How can a small protein grip a surface where exposed methionines and glycines lie among polar and charged side chains? That is the problem posed by this site on the polymer-forming cytoskeletal protein of Rhizobium rosettiformans.

Target sequence: MEFFNKQIEGTLTLEQDLDFHGMINGNLTVPSGRILMMHGMINGDLVVDSGGRAHVAGTVNGTVINHGGEVTVEGTVYAVRDLDLTHPTLIAANAVVRPR

Starting design, an 86-residue minibinder: MRKLRRKILEILEELEPYIGKEDIYFFKFMTEQIREAKSRDKVLLYAEGMASALRSNGILAEITDEKVIIFNKNNGKVYIVDANAN

Backbone model:
């Protein structure tokens, strides 16, 4: 798993497992077989494909769109959209789901 | 919102010594975003964006439309800022 703490402008699809402590202005996609530990800030949507895995401890200023991956939210997100109801996003009791 | 931004930045200056090396670059970057913010909503947005980094370093932050509450568990200090201060 690679540590990343810098800023990205634009949309990114993970090509490796990422421990993310930075900021992205754009969308981030977690494809099948990849893992995201999200401790930073996404100004856009987080898209998790079937077979992808994400732990959201940071902030997503957009929608967490789950196409069937393993997704847990402990931080702050605008919205959650589950597209495969057999793999719902797990929202922790301390998580905040609110639009800005 | 100049008062809100000023109070938040003063708090962040006091918090910086508690921020570990994994988060210090992001912490400083987000502090500069707050310094350059031109609206109340941007100040609160970037403060919220720092919450995970603060939590990882023993600092709890609750940001609402009414208040910013920060608790530094490392020294027991509590900060309360009116989110509508101007």
């Amino acid at each position: 798993m690679e540590f990343f703490n810098k800023q990205i402008e634009g949309t990114l699809t993970l090509e490796q497992d990422l421990d993310f402590h930075g900021m992205i202005n754009g969308n981030l996609t977690v494809p099948s077989g990849r893992i995201l530990m999200m401790h930073g800030m996404i100004n856009g949507d987080l898209v998790v494909d079937s077979g992808g895995r994400a732990h959201v401890a940071g902030t997503v200023n957009g929608t967490v769109i789950n196409h069937g991956g393993e997704v847990t939210v402990e931080g702050t997100v605008y919205a959650v959209r589950d597209l495969d109801l057999t793999h719902p996003t797990l929202i922790a009791a301390n998580a905040v789901v609110r639009p800005r | 919102m100049r008062k809100l931004r000023r109070k938040i930045l003063e708090i962040l200056e006091e918090l910086e010594p508690y921020i570990g090396k994994e988060d210090i670059y992001f912490f400083k970057f987000m502090t500069e975003q707050i310094r350059e913010a031109k609206s109340r909503d941007k100040v609160l947005l970037y403060a919220e964006g720092m919450a995970s980094a603060l939590r990882s370093n023993g600092i709890l932050a609750e940001i609402t439309d009414e208040k910013v509450i920060i608790f530094n568990k490392n020294n027991g200090k509590v900060y309360i800022v009116d989110a509508n201060a101007n």

All structures and binding effects described here are computed, not measured. Each variant is made from, and compared with, the current lead, meaning the best design so far.

## Variant 1: Y25R and I69V

Binder Tyr25, on helix 2, rests against target Asn5 and Lys6, while Ile69, on binder strand 2, has no lasting target contact. Does the Y25R, I69V variant gain or lose affinity?

Result: It loses a great deal of predicted affinity. No reliable bound arrangement emerges, and neither mutation can be blamed alone.

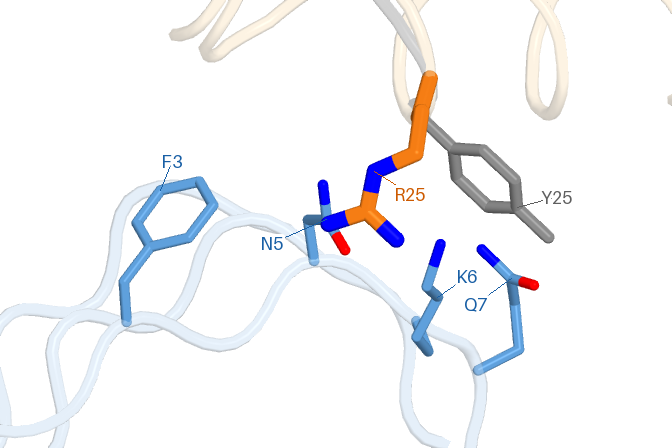
Y25R on the earlier pose near target Phe3, Asn5, Lys6 and Gln7, with the old side chain gray, the new orange and the target's blue. In every panel, a dashed line is a polar contact in that particular model; the text goes by what most predictions agree on, which may be fewer bonds.

## Variant 2: S52K

Ser52, on binder helix 3, grazes target His39, Ala57 and Gly58. Is binding lost with S52K?

Result: Yes, predicted binding declines sharply. The binder's placement becomes uncertain, perhaps because a long, charged lysine cannot fit so near the target backbone.

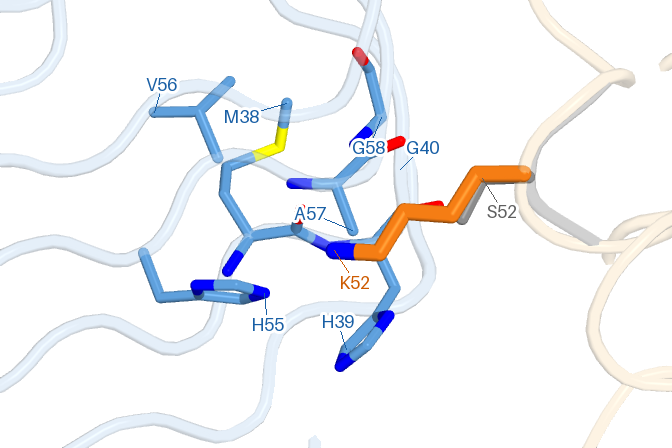
S52K on the earlier pose, near target His39, Ala57 and Gly58.

## Variant 3: F29T

Phe29, on binder helix 2, lies against target Gln7 and Met23. Hypothetically, would F29T make binding worse or better?

Result: Far worse, by prediction, with no dependable complex. Small, polar threonine probably cannot cover the surface that the ring buries.

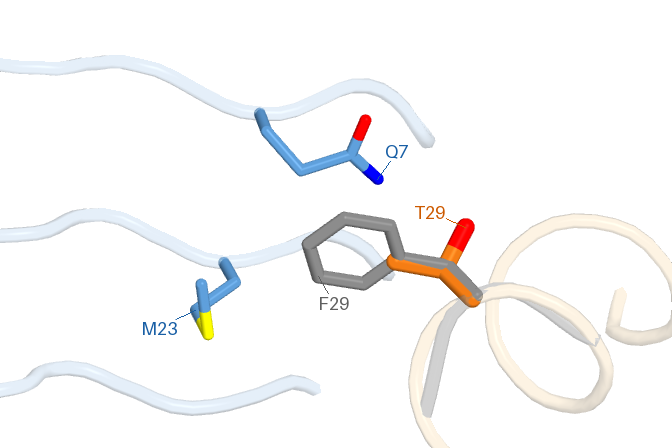
F29T on the earlier pose, beside target Gln7 and Met23.

## Variant 4: R55S

Arg55, on binder helix 3, only brushes target Ala57. Does the R55S variant gain or lose affinity?

Result: It loses predicted affinity, and its docking becomes uncertain. So faint an original contact does not explain the loss.

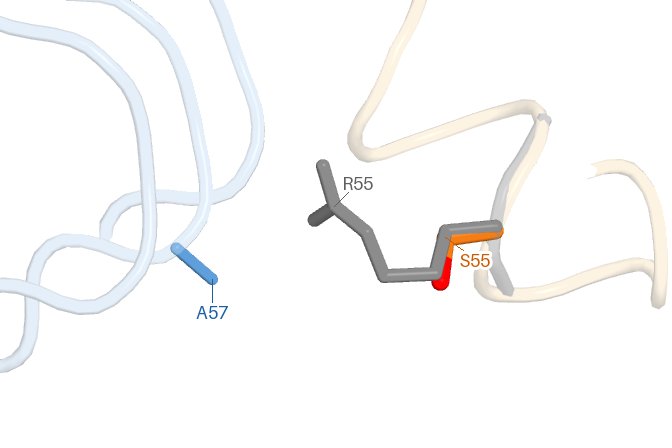
R55S on the earlier pose, beside target Ala57.

## Variant 5: E22S and S52L

Binder loop residue Glu22 contacts target Phe3 and sits near the target's similarly charged Asp19. Binder Ser52 skims target His39, Ala57 and Gly58. Is binding lost with E22S and S52L?

Result: Yes, computed binding falls steeply, leaving no clear placement. Leucine may crowd position 52, as lysine might, but the two mutations are not tested separately.

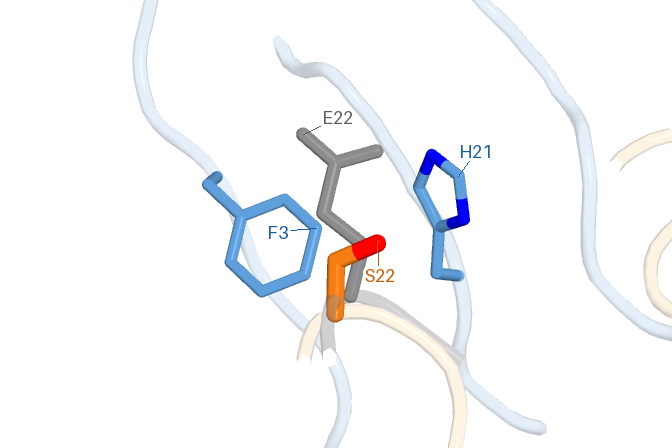
E22S on the earlier pose, near target Phe3 and His21.

## Variant 6: Y25E

The current lead is still the starting design, whose Tyr25 meets target Asn5 and Lys6. Would Y25E make binding worse or better?

Result: Neither, as modelled, so tyrosine stays. The glutamate only just reaches target Asn5, suggesting that the ring's contacts contribute little in this arrangement.

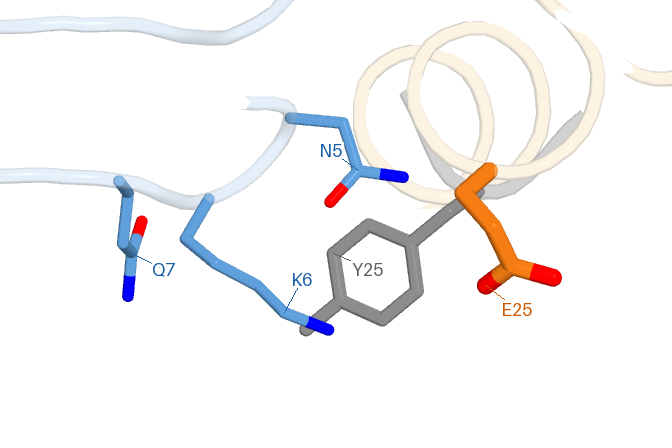
Y25E beside target Asn5, Lys6 and Gln7.

## Variant 7: S52P

Binder Ser52 makes only glancing contact with target His39, Ala57 and Gly58. Does the S52P variant gain or lose affinity?

Result: It gains a great deal of predicted affinity and becomes the current lead. Proline settles against target Gly58 and Gly75, and its compact, nonpolar ring probably suits the backbone that glycines leave exposed.

The binder also shifts. Its Tyr25 gains contact with target Phe3 and His21, and its Phe26 with target Met41. Binder Glu22 leaves target Phe3 and Asp19, possibly easing charge repulsion, while binder Asp23 loses a hydrogen bond to target His21.

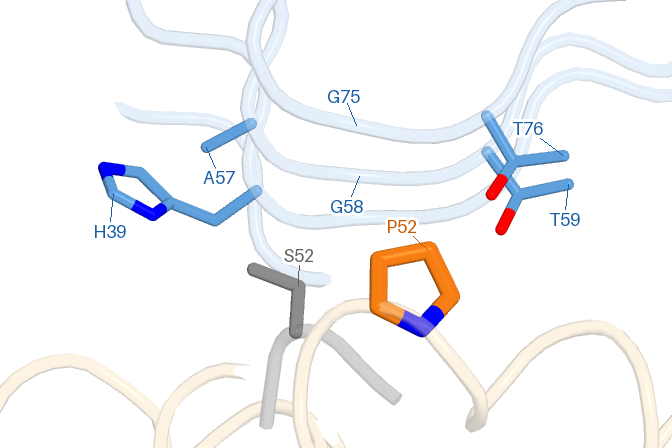
S52P among target His39, Ala57, Gly58, Thr59, Gly75 and Thr76.

## Variant 8: Q33I

Gln33, on binder helix 2, lightly touches target Gln7 and Met23. Is binding lost with Q33I?

Result: No, predicted binding improves, and Q33I joins S52P in the current lead. Isoleucine presses against target Met23, although binder Tyr25 loses contact with target His21. A hydrocarbon side chain is likely a better partner for methionine than a polar amide.

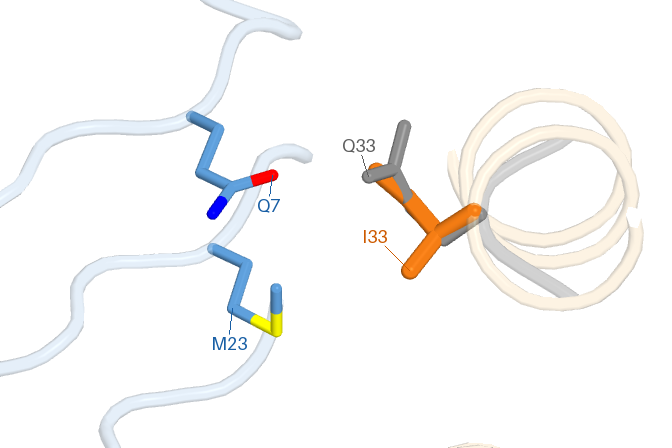
Q33I beside target Gln7 and Met23.

## Variant 9: E48Q

In the current lead, Glu48 on helix 3 just grazes target Thr59. Would E48Q make binding worse or better?

Result: Neither; predicted binding is about the same, and glutamate is retained. Glutamine lies against target Arg98, so a negative charge seems dispensable at this stage.

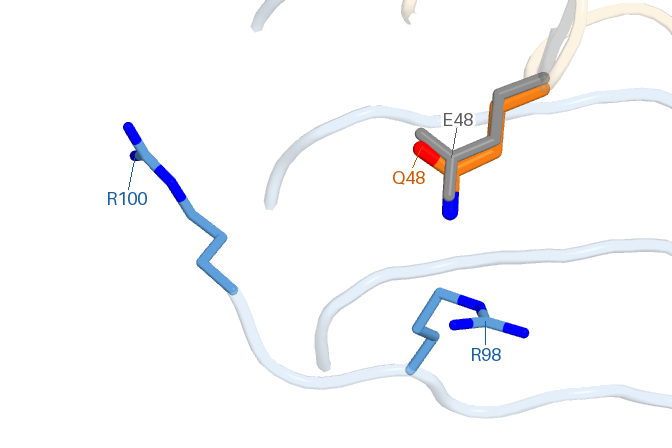
E48Q near target Arg98 and Arg100.

## Variant 10: L45F and Y46T

On binder helix 3, Leu45 contacts target Met41 and Tyr46 contacts target Met23. Does the L45F, Y46T variant gain or lose affinity?

Result: It loses heavily in predicted affinity, with no trustworthy bound structure. Phenylalanine may crowd one methionine, or threonine may uncover the other, but the pairing hides which matters.

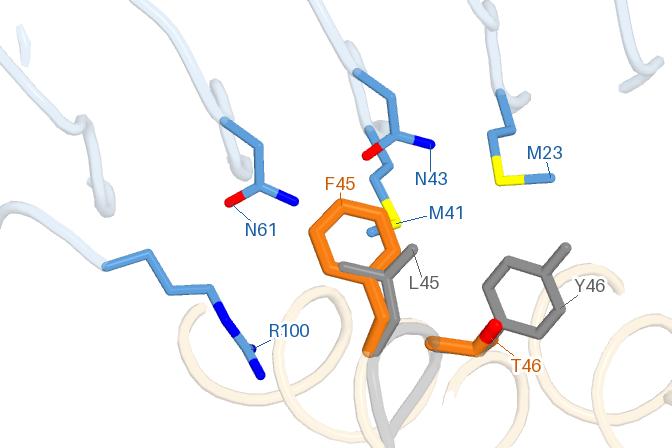
L45F and Y46T on the earlier pose, near target Met23, Met41, Asn43, Asn61 and Arg100.

## Variant 11: E22R and K67L

Binder Glu22 now brushes target His21 and His39, while Lys67, on binder strand 2, makes no consistent target contact. Is binding lost with E22R and K67L?

Result: No, modelled binding strengthens, and both mutations enter the current lead. Arg22 leans on target His39 and forms a salt bridge with target Glu74. Binder Pro52 adds contact with target Thr59, and binder Arg55 hydrogen-bonds to target Thr76. Leu67 has no steady partner on the target. The new charge pair is a plausible explanation, though neither mutation is tested alone.

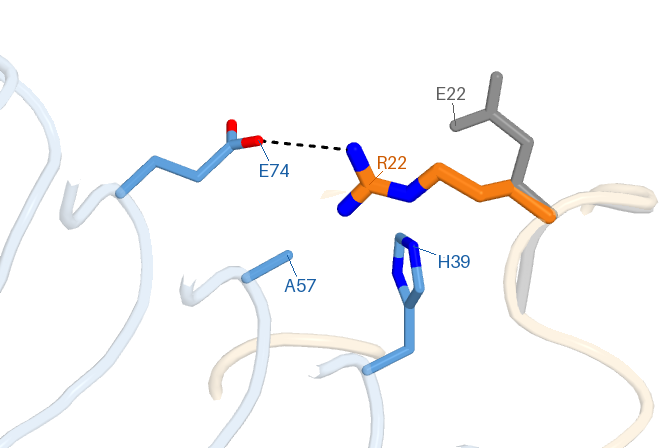
E22R near target His39, Ala57 and Glu74.

## Variant 12: M30F and P52T

Met30, on binder helix 2, meets target Met23, and binder Pro52 nestles against target Gly58, Thr59, Gly75 and Thr76. Would M30F with P52T make binding worse or better?

Result: Much worse, by prediction, and the binder cannot be placed reliably. Losing proline's close fit could account for this, but so could a rigid ring at position 30.

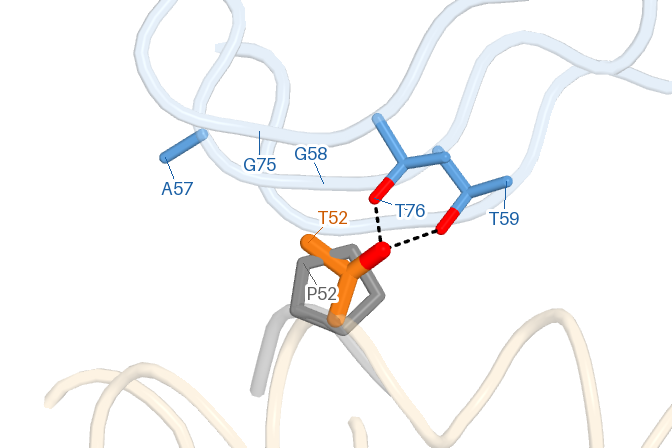
P52T among target Ala57, Gly58, Thr59, Gly75 and Thr76.

## Variant 13: F29H

Binder Phe29 now spans target Asn5, Lys6, Gln7, Gly22 and Met23. Does the F29H variant gain or lose affinity?

Result: It loses much of its predicted affinity. Histidine keeps only target Lys6 and Gly22. Binder Arg22 also loses its salt bridge to target Glu74, and binder Pro52 parts from target Thr59 and Thr76. The smaller, more polar ring seems to seat the whole binder less well.

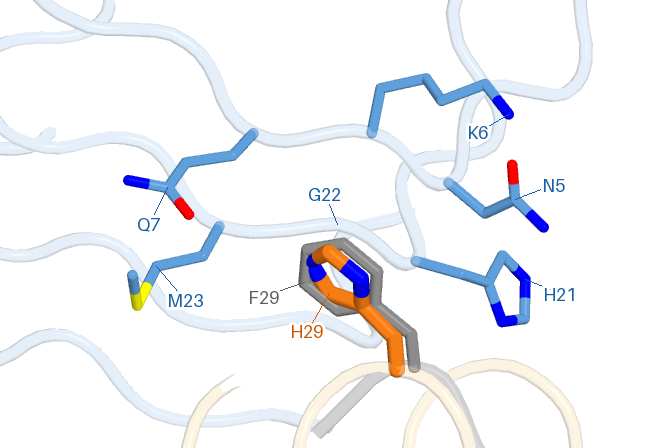
F29H among target Asn5, Lys6, Gln7, His21, Gly22 and Met23.

## Variant 14: Y25R

In the current lead, Tyr25 rests on target Phe3. Is binding lost with Y25R alone?

Result: Yes, predicted binding declines. Arginine still reaches target Phe3, but binder Arg22 loses its salt bridge and binder Pro52 its contacts with target Thr59 and Thr76. Since glutamate is tolerated here in the starting design, positive charge may be the trouble, though the two poses differ.

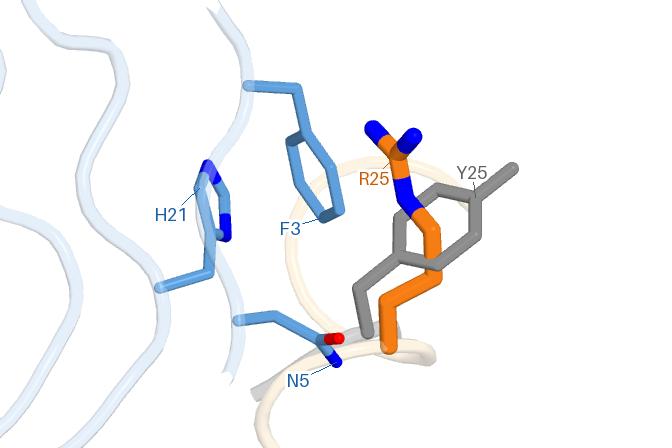
Y25R near target Phe3, Asn5 and His21.

## Variant 15: G49D

Gly49, on binder helix 3, makes a backbone hydrogen bond to target Thr59. Would G49D make binding worse or better?

Result: Far worse, as computed, with no well-defined complex. The helix probably approaches too closely here to accommodate a side chain, especially a charged one.

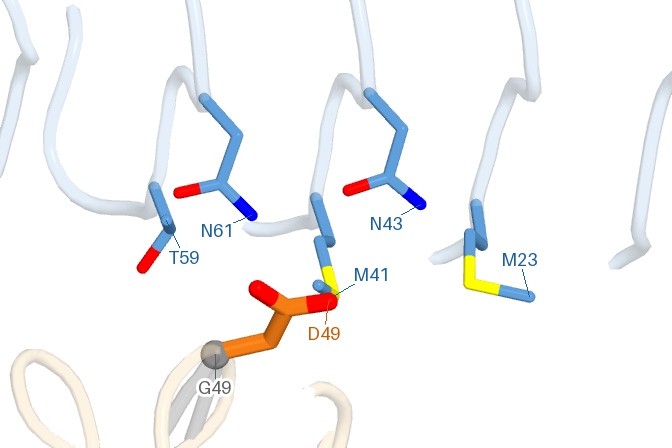
G49D on the earlier pose, near target Met23, Met41, Asn43, Thr59 and Asn61.

## Variant 16: E48K and G49L

Binder Glu48 now forms salt bridges with target Arg98 and Arg100, while binder Gly49 hydrogen-bonds to target Thr59. Does the E48K, G49L variant gain or lose affinity?

Result: It loses predicted affinity by a wide margin and finds no convincing placement. Lysine may repel the arginines, but leucine's bulk could be enough, given the outcome with aspartate at position 49.

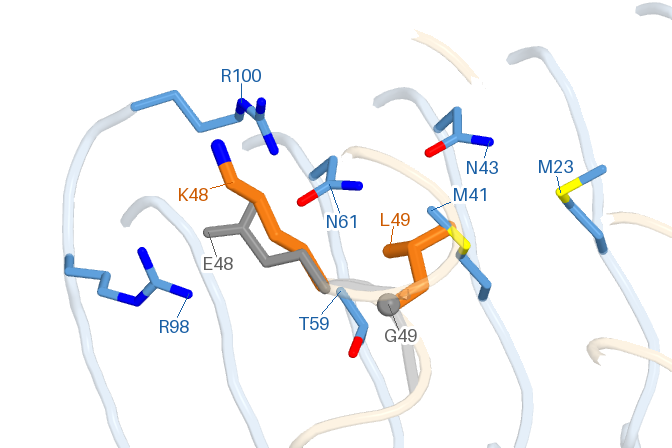
E48K and G49L on the earlier pose, near target Met41, Thr59, Arg98 and Arg100.

## Variant 17: F29M

Binder Phe29 covers target Asn5, Lys6, Gln7, Gly22 and Met23. Is binding lost with F29M?

Result: Yes, predicted binding drops sharply. Methionine retains target Lys6, Gly22 and Met23. Binder Arg22 trades its salt bridge for a backbone hydrogen bond to target His21, and binder Pro52 loses target Thr59 and Thr76. Binder Met30 gains target Met41, and binder Arg55 hydrogen-bonds to the backbone of target Glu74, without making up the difference. Hydrophobicity alone appears insufficient without the broad, flat ring.

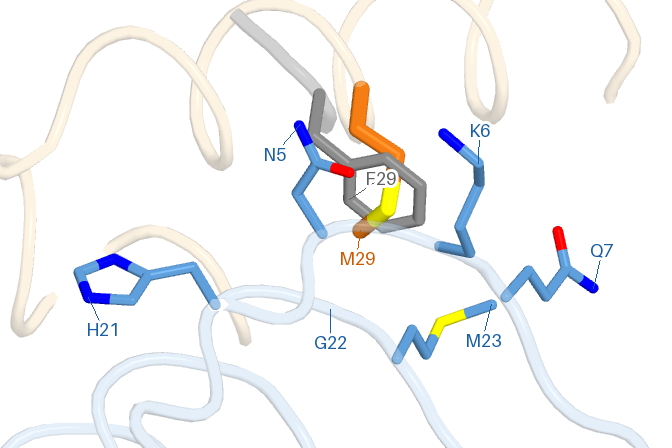
F29M among target Asn5, Lys6, Gln7, His21, Gly22 and Met23.

## What does this target want from a binder?

The best design carries E22R, Q33I, S52P and K67L. Its interface is modelled with confidence, and it is predicted to bind far better than the start.

Final sequence: MRKLRRKILEILEELEPYIGKRDIYFFKFMTEIIREAKSRDKVLLYAEGMAPALRSNGILAEITDELVIIFNKNNGKVYIVDANAN

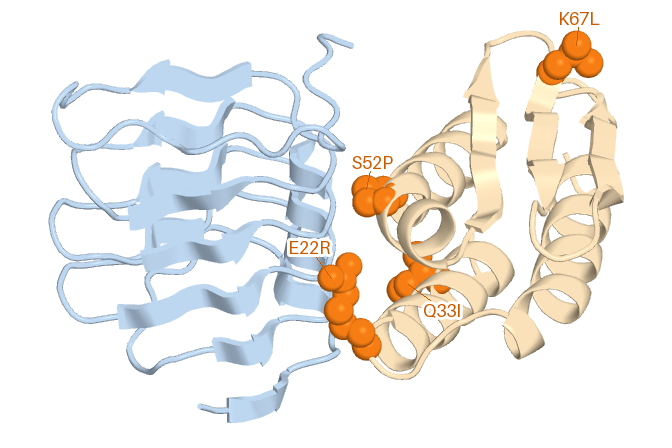
The final complex, with the target pale blue, the binder pale orange and side chains that differ from the start as orange spheres.

The predictions favor a close approach by binder helix 3, with proline at 52 against target Gly58 and Gly75, and glycine at 49 beside target Thr59. On helix 2 they favor phenylalanine at 29 and isoleucine at 33, both against target Met23. Binder Phe26, Met30, Leu45 and Tyr46 complete the largely nonpolar cover over target Met23 and Met41, while binder Tyr25 meets target Phe3.

Around this core, the favored design pairs its Arg22 with target Glu74 and its Arg55 with target Gly75 and Thr76. Its Glu48 faces target Arg98 and Arg100, although glutamine does about as well in an earlier lead.

The predictions argue against long side chains at binder position 52, added bulk at 49, smaller or more flexible replacements at 29, arginine at 25, serine at 55, and the pairs L45F with Y46T and M30F with P52T.